Student: What surface does this minibinder cover on its target, an HTH cro/C1-type domain-containing protein from Paenibacillaceae?

Target: MKRVDLAKIKLLRKNKNISLDEMARKVGYESPNGYYYLEIGRGRFPAETLAKVADVLETPIEELFFEDEVTEMAICVLAGKNTPMRQVNKQIER

Starting binder: SIDKRVLFRILKEVFGISEEDAKIIMKKYDADAKHAIAKGEPVDEDMMVLMILARGDMYYEKNGLELPSEINEEYLLKKFREKLEEELAAQ

A model of the two together, with the target as the first chain:
Amino acid sequence: MKRVDLAKIKLLRKNKNISLDEMARKVGYESPNGYYYLEIGRGRFPAETLAKVADVLETPIEELFFEDEVTEMAICVLAGKNTPMRQVNKQIER
Amino acid sequence: SIDKRVLFRILKEVFGISEEDAKIIMKKYDADAKHAIAKGEPVDEDMMVLMILARGDMYYEKNGLELPSEINEEYLLKKFREKLEEELAAQ
């Protein structure tokens, strides 16, 4: 299952010298906090917001995702068996 | 309020922000809390530390600093509770 790559979004934003305030305004947030919470994983990006993020970052939206094999439940089985439960931002593994 | 005194101390003692800048940030925090209340969001300890984390991280980024990875919600909640106990004991 594909998940939004928050670390990549942060890296691309910082590499373009785009502040949290600027990004928030460009994607339609009046307060920078609303965007900040999305970037740290305290919510899910609305589809329209992520599309605006991709436009601002000049990056195809499909490149802002990564494949999360662990969320398949699945089976963390290289060696076959014990699954990290589906992780939400990897926090569940602890 | 005691909660705001604790958050102010977090800005100075955990984020290492000057008293002058921490006062400015607390004004922004006040606006954030008002905005959350207007949206019907409870401003509990978790929300308070999340809002202060947001402002502290923005301060670091604006000043070209990288926020240490150990300064996260869980850490700040621990620090909030520790400092709250200190303030209550001093009453």

Tutor: A mostly helical patch, where the target's Leu20, Pro32, Asn33, Tyr36 and Tyr37 are accompanied by the positively charged Arg13 and Arg42. The binder meets it mainly through helix 3. All structures and effects on binding here are computed estimates, not measurements. Each trial mutates the template, meaning the best design so far.

Student: How would you classify the effect of L50F/M51K/E73K on affinity: enhancing, neutral or detrimental?

Tutor: Strongly detrimental, in the prediction. In the template, binder Leu50 rests against target Tyr37, Met51 grazes the surface, and Glu73 in helix 4 forms a salt bridge with target Arg42. Lysine at 73 may repel that arginine, but the variant has no reliable placement, so its contacts are unknown.

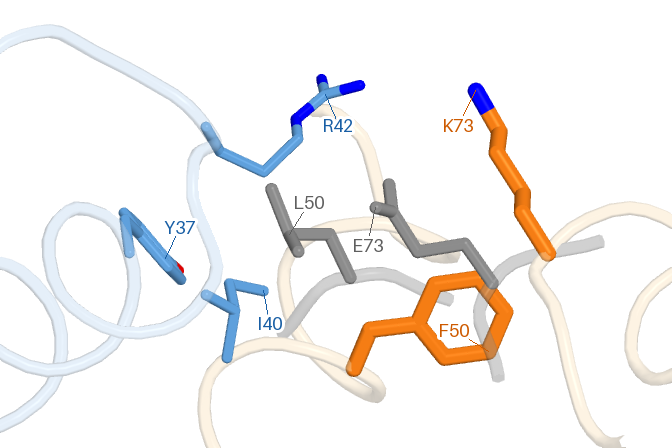
L50F and E73K laid onto the template's pose near target Tyr37, Ile40 and Arg42, with old side chains gray, new ones orange and target residues blue. Throughout, dashed lines are the polar contacts of just the one model drawn; the discussion ignores those that don't recur across predictions.

Student: Does A54Q/R55E/D57V impair binding?

Tutor: Yes, predicted binding is severely impaired. Binder Ala54 and Asp57 both lie against target Tyr36, with Asp57 hydrogen-bonding to it, while Arg55 only brushes target Pro32 and Asn33. No dependable pose emerges. Valine cannot supply that hydrogen bond, and glutamine may crowd the tyrosine.

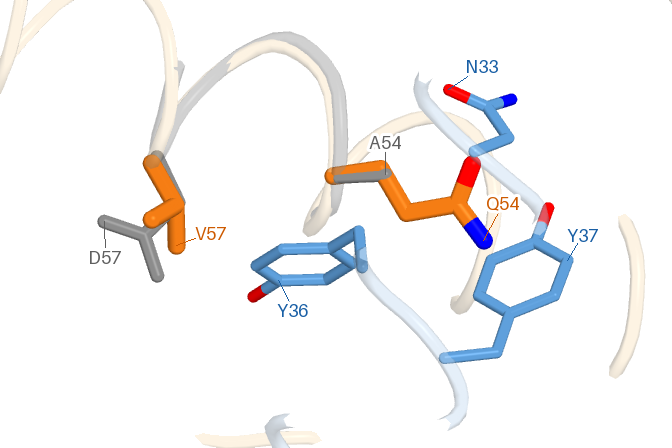
D57V and A54Q laid onto the template's pose beside target Asn33, Tyr36 and Tyr37.

Student: Tell me what L50N/M51I/A54S does to affinity.

Tutor: It lowers predicted affinity. On the binder, Asn50 keeps leucine's contact with target Tyr37, Ile51 stays marginal, Ser54 reaches target Asn33 as well as Tyr36, and Arg55 settles against target Pro32. These contacts don't explain the decline, though polar asparagine may suit a tyrosine ring less well than leucine does.

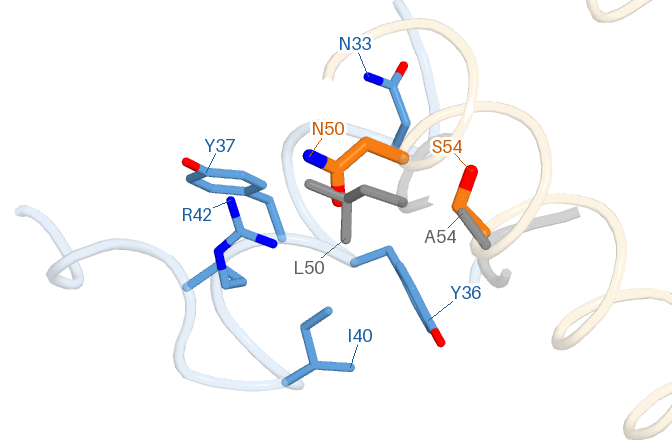
L50N and A54S with target Asn33, Tyr36 and Tyr37.

Student: For D32S/E66L, which way does binding move, if at all?

Tutor: Sharply downward, as modelled. Binder Asp32, in helix 2, hydrogen-bonds to target Asn33, whereas the loop residue Glu66 has no steady partner in this template. Serine may be too short to keep that bond, but the variant's position is uncertain, and either mutation could be responsible.

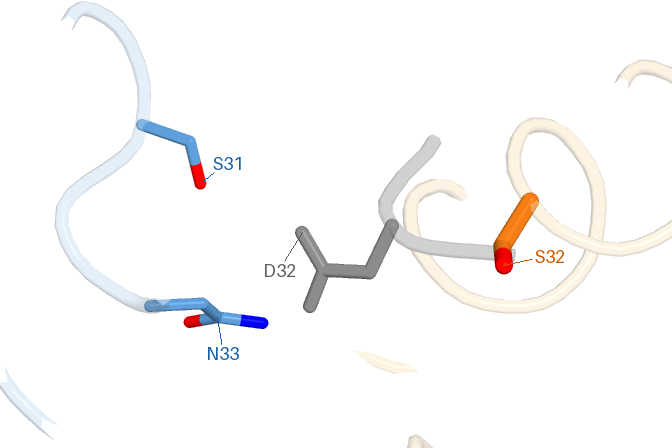
D32S laid onto the template's pose near target Ser31 and Asn33.

Student: Is binding preserved in E61Y/E73F?

Tutor: No, it is predicted to be greatly reduced. Binder Glu61 pairs with target Arg13 and touches Leu20, while binder Glu73 pairs with target Arg42. Uncharged aromatic rings cannot form those salt bridges, which may be why the variant finds no convincing pose.

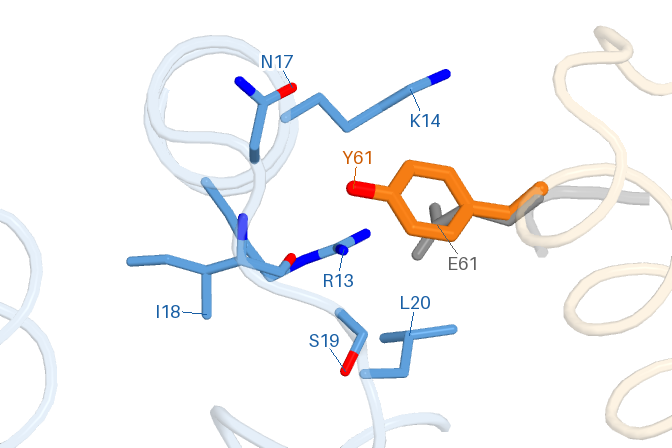
E61Y laid onto the template's pose near target Arg13, Lys14 and Leu20.

Student: Is M51I/M58W enhancing, neutral or detrimental?

Tutor: Highly detrimental to computed binding, with no trustworthy pose. Binder Met58 nestles against target Leu20 and Pro32, where a rigid, bulky tryptophan may fit less well than flexible methionine. Position 51 is peripheral, and an earlier variant with M51I keeps its pose, so suspicion leans toward M58W.

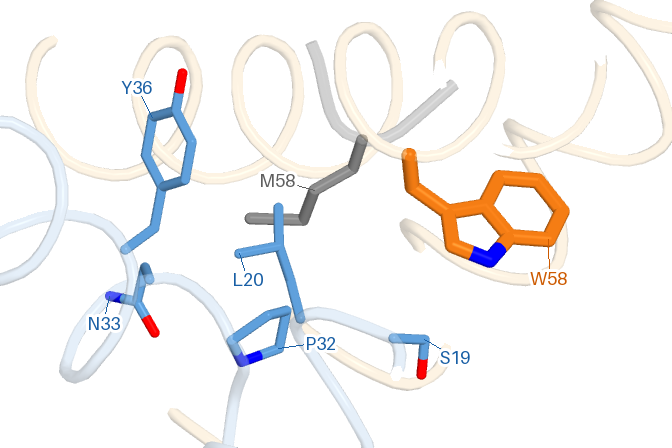
M58W with target Leu20, Pro32 and Tyr36.

Student: Does D32V/M51F/E61D impair binding to the target?

Tutor: Yes, heavily, according to the prediction, and the binder cannot be placed with confidence. Valine at 32 cannot keep the hydrogen bond to target Asn33, phenylalanine adds bulk at the marginal position 51, and aspartate shortens the acid facing target Arg13. Their effects can't be separated here.

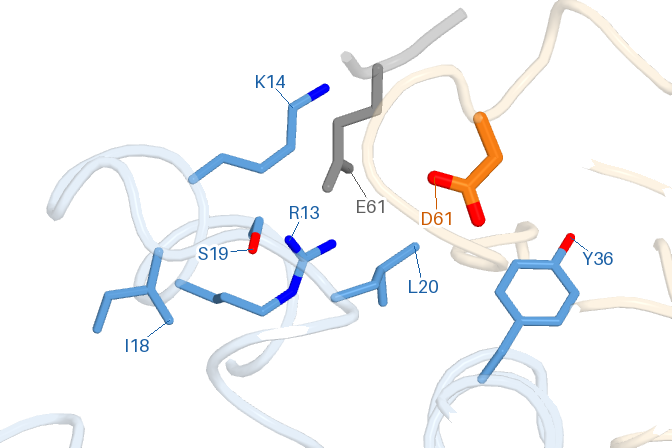
E61D laid onto the template's pose near target Arg13, Lys14 and Leu20.

Student: What does A54G/E73R do to affinity?

Tutor: It lowers expected affinity a great deal and leaves the pose unresolved. Glycine removes the binder's methyl group next to target Tyr36 and may loosen helix 3. Arginine at 73 puts a like charge where glutamate attracts target Arg42, so repulsion is plausible too.

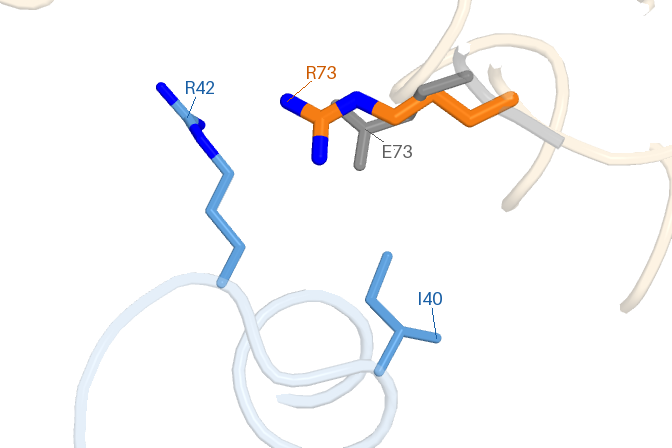
E73R with target Ile40 and Arg42.

Student: In which direction, if any, does M48Q/L53H/D57H shift binding?

Tutor: Far downward, in the prediction. Binder Met48 has no lasting target contact and Leu53 only skims target Tyr36, but Asp57 hydrogen-bonds to that tyrosine. The variant has no settled pose. Both trials that replace Asp57 fare badly, suggesting that its bond matters, although each includes other mutations.

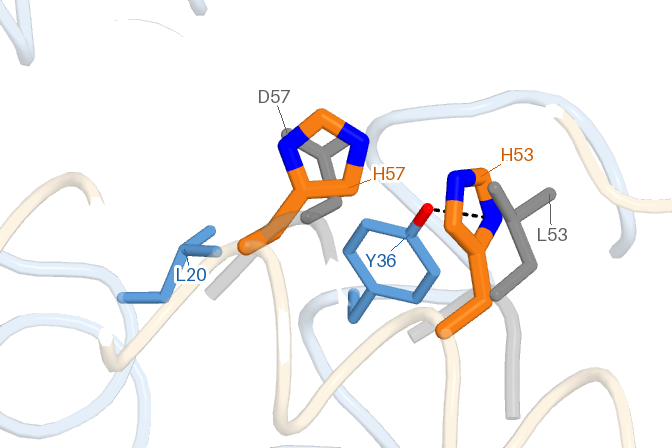
D57H and L53H with target Leu20 and Tyr36.

Student: Does L50F/M51Q/A54I preserve binding?

Tutor: No, modelled binding is reduced. In the template, binder Leu50 meets target Tyr37, Ala54 meets target Tyr36, and Met51 hardly participates. Isoleucine may be too large for position 54, but without a reliable pose there are no new contacts to test that idea against.

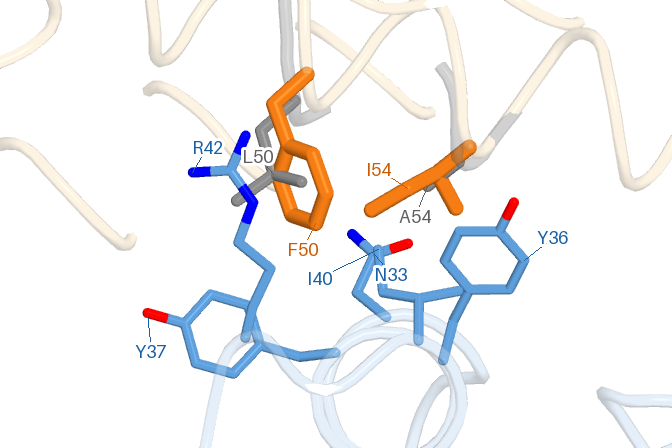
L50F and A54I with target Asn33, Tyr36 and Tyr37.

Student: Would you class R55H/E61D as enhancing, neutral or detrimental?

Tutor: Detrimental, as predicted. Binder His55 remains on the fringe, as arginine is. Asp61 keeps the contacts with target Arg13 and Leu20, adding a salt bridge to Lys14 and a hydrogen bond to the Leu20 backbone. Binder Glu66 also pairs with target Lys10. These gains leave the result unexplained, and the starting design is still the template.

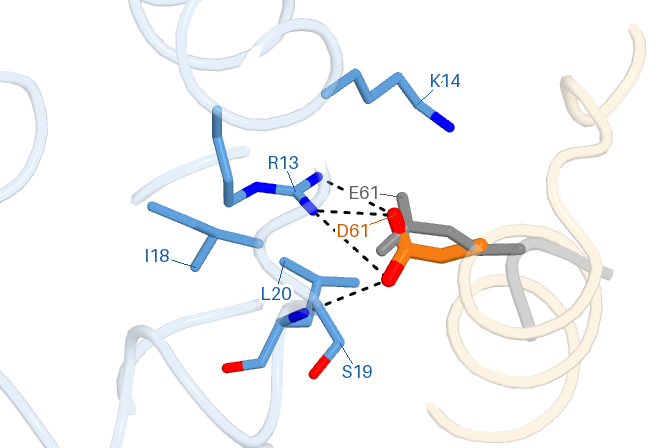
E61D with target Arg13, Lys14 and Leu20.

Student: Does L50F/S69E impair binding?

Tutor: No, it improves predicted binding, and both mutations enter the template. Where binder Leu50 touches only target Tyr37, Phe50 spreads across Asn33, Tyr36 and Tyr37. The binder's loop position 69 makes no steady contact before or after. A broad ring among tyrosines is the likelier explanation, though the added charge could contribute. The earlier losses with L50F may therefore reflect its companion mutations.

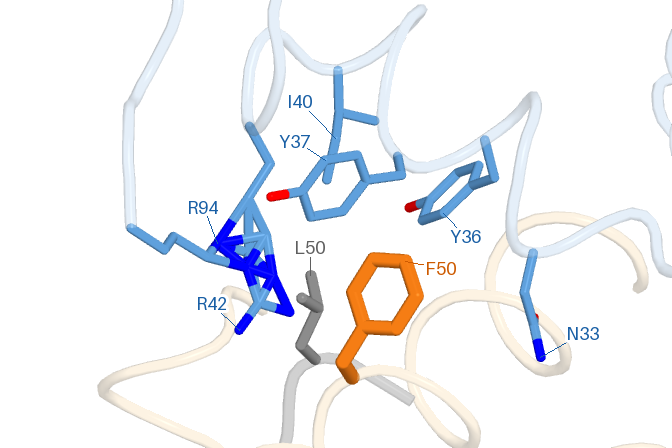
L50F with target Asn33, Tyr36 and Tyr37.

Student: Tell me how M58G/E61Q affects affinity.

Tutor: It lowers computed affinity steeply, and no clear pose remains. Glycine strips away the binder side chain that covers target Leu20 and Pro32. Binder Glu61, which in this template pairs with target Arg13 and leans on Lys14, loses its charge. Either loss could account for the drop.

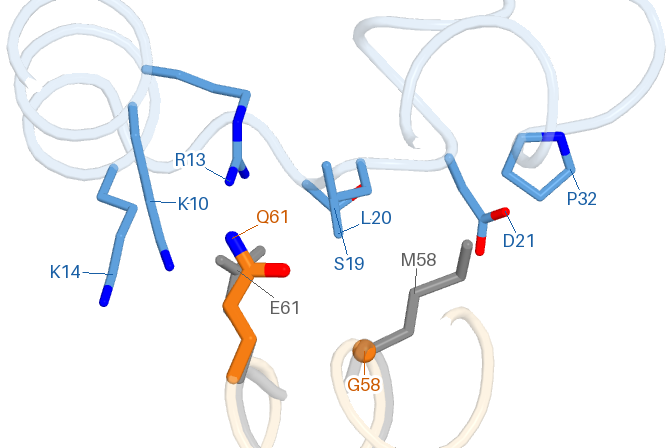
E61Q and M58G laid onto the template's pose near target Arg13, Lys14, Leu20 and Pro32.

Student: For D46E/A54T/R55Y, what is the direction of any change in binding?

Tutor: Strongly upward, in the prediction, so this becomes the template. Binder Thr54 keeps alanine's contact with target Tyr36, extends to Pro32 and Asn33, and hydrogen-bonds to Asn33. Binder Arg55, which pairs with target Asp21 in the preceding template, gives way to a tyrosine lying against target Pro32. Position 46 still has no steady contact.

Elsewhere, binder Asp32 recovers its hydrogen bond to target Asn33, absent in the preceding template, and binder His35 loses its packing against target Glu30. Threonine's compact mix of methyl and hydroxyl plausibly suits this partly polar spot, and aromatic rings often sit well on proline, but neither mutation is tested alone.

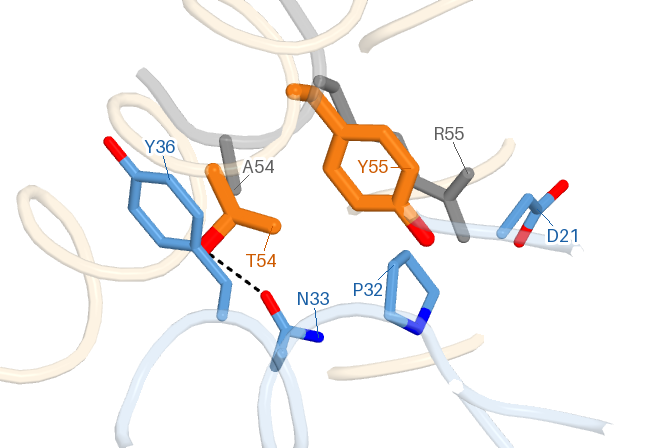
A54T and R55Y with target Asp21, Pro32, Asn33 and Tyr36.

Student: Is binding preserved with M51E/E61D/E66R?

Tutor: No, it is expected to fall markedly, and the placement becomes uncertain. Binder Glu66 now forms a salt bridge with target Lys14, which arginine would probably repel. The variant also shortens binder Glu61, the partner of target Arg13, and adds a charge where Met51 grazes target Asn33.

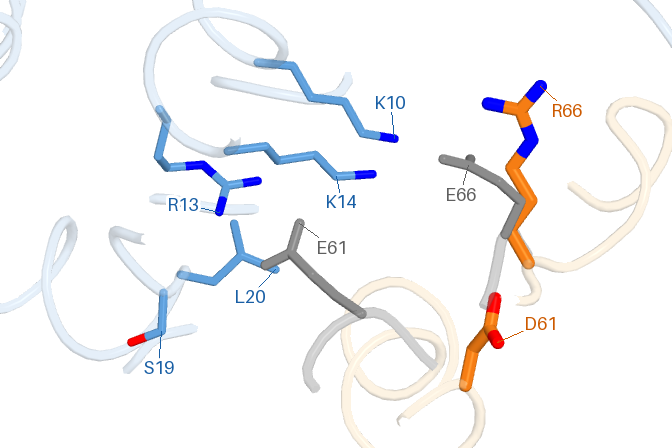
E61D and E66R laid onto the template's pose near target Lys10, Arg13 and Lys14.

Student: How do you classify L53I/Y55G/E69Q: enhancing, neutral or detrimental?

Tutor: Very detrimental to predicted binding, with no credible pose. In the template, binder Leu53 rests on target Tyr36 and Tyr55 on target Pro32, while Glu69 has no stable partner. Glycine removes the ring and may weaken the helix, and isoleucine's different branching could disturb the fit at 53.

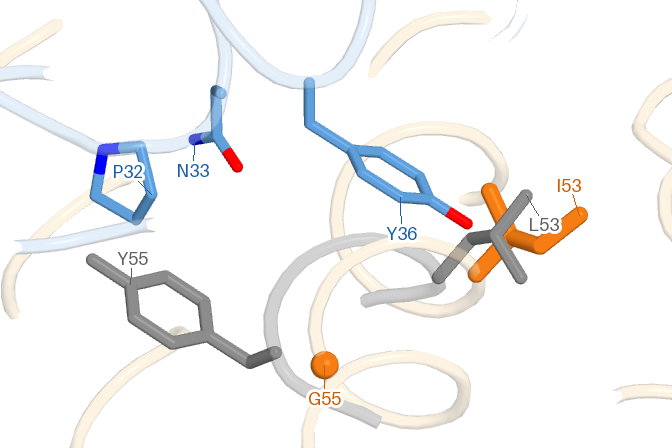
L53I and Y55G with target Pro32, Asn33 and Tyr36.

Student: Which design comes out best overall?

Tutor: The one carrying D46E/L50F/A54T/R55Y/S69E. It is predicted to be far better than the start, and its interface is modelled with confidence.

Final binder: SIDKRVLFRILKEVFGISEEDAKIIMKKYDADAKHAIAKGEPVDEEMMVFMILTYGDMYYEKNGLELPEEINEEYLLKKFREKLEEELAAQ

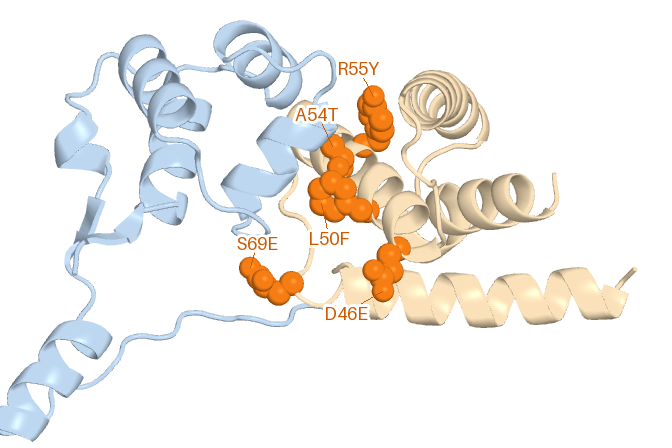
The whole final complex, with the target pale blue, the binder pale orange and side chains that differ from the start as orange spheres.

Student: So what does this target want from a binder?

Tutor: The predictions favor a helix fitted closely over target Pro32, Asn33, Tyr36 and Tyr37. On the binder, that means aromatic rings at 50 and 55, leucine at 53, a compact hydrogen-bonding threonine at 54, and aspartate at 57 for target Tyr36. A flexible methionine at 58 covers target Leu20, Asp21 and Pro32.

Around that center, they favor binder glutamates at 61, 66 and 73, facing target Arg13, Lys14 and Arg42 respectively, plus hydrogen bonds from binder Asp32 to target Asn33 and from binder His35 to target Glu30. They disfavor removing or reversing those acidic charges, putting glycine in helix 3, and placing large side chains at 54 or tryptophan at 58. Because every trial combines mutations, each preference at a single position remains an inference.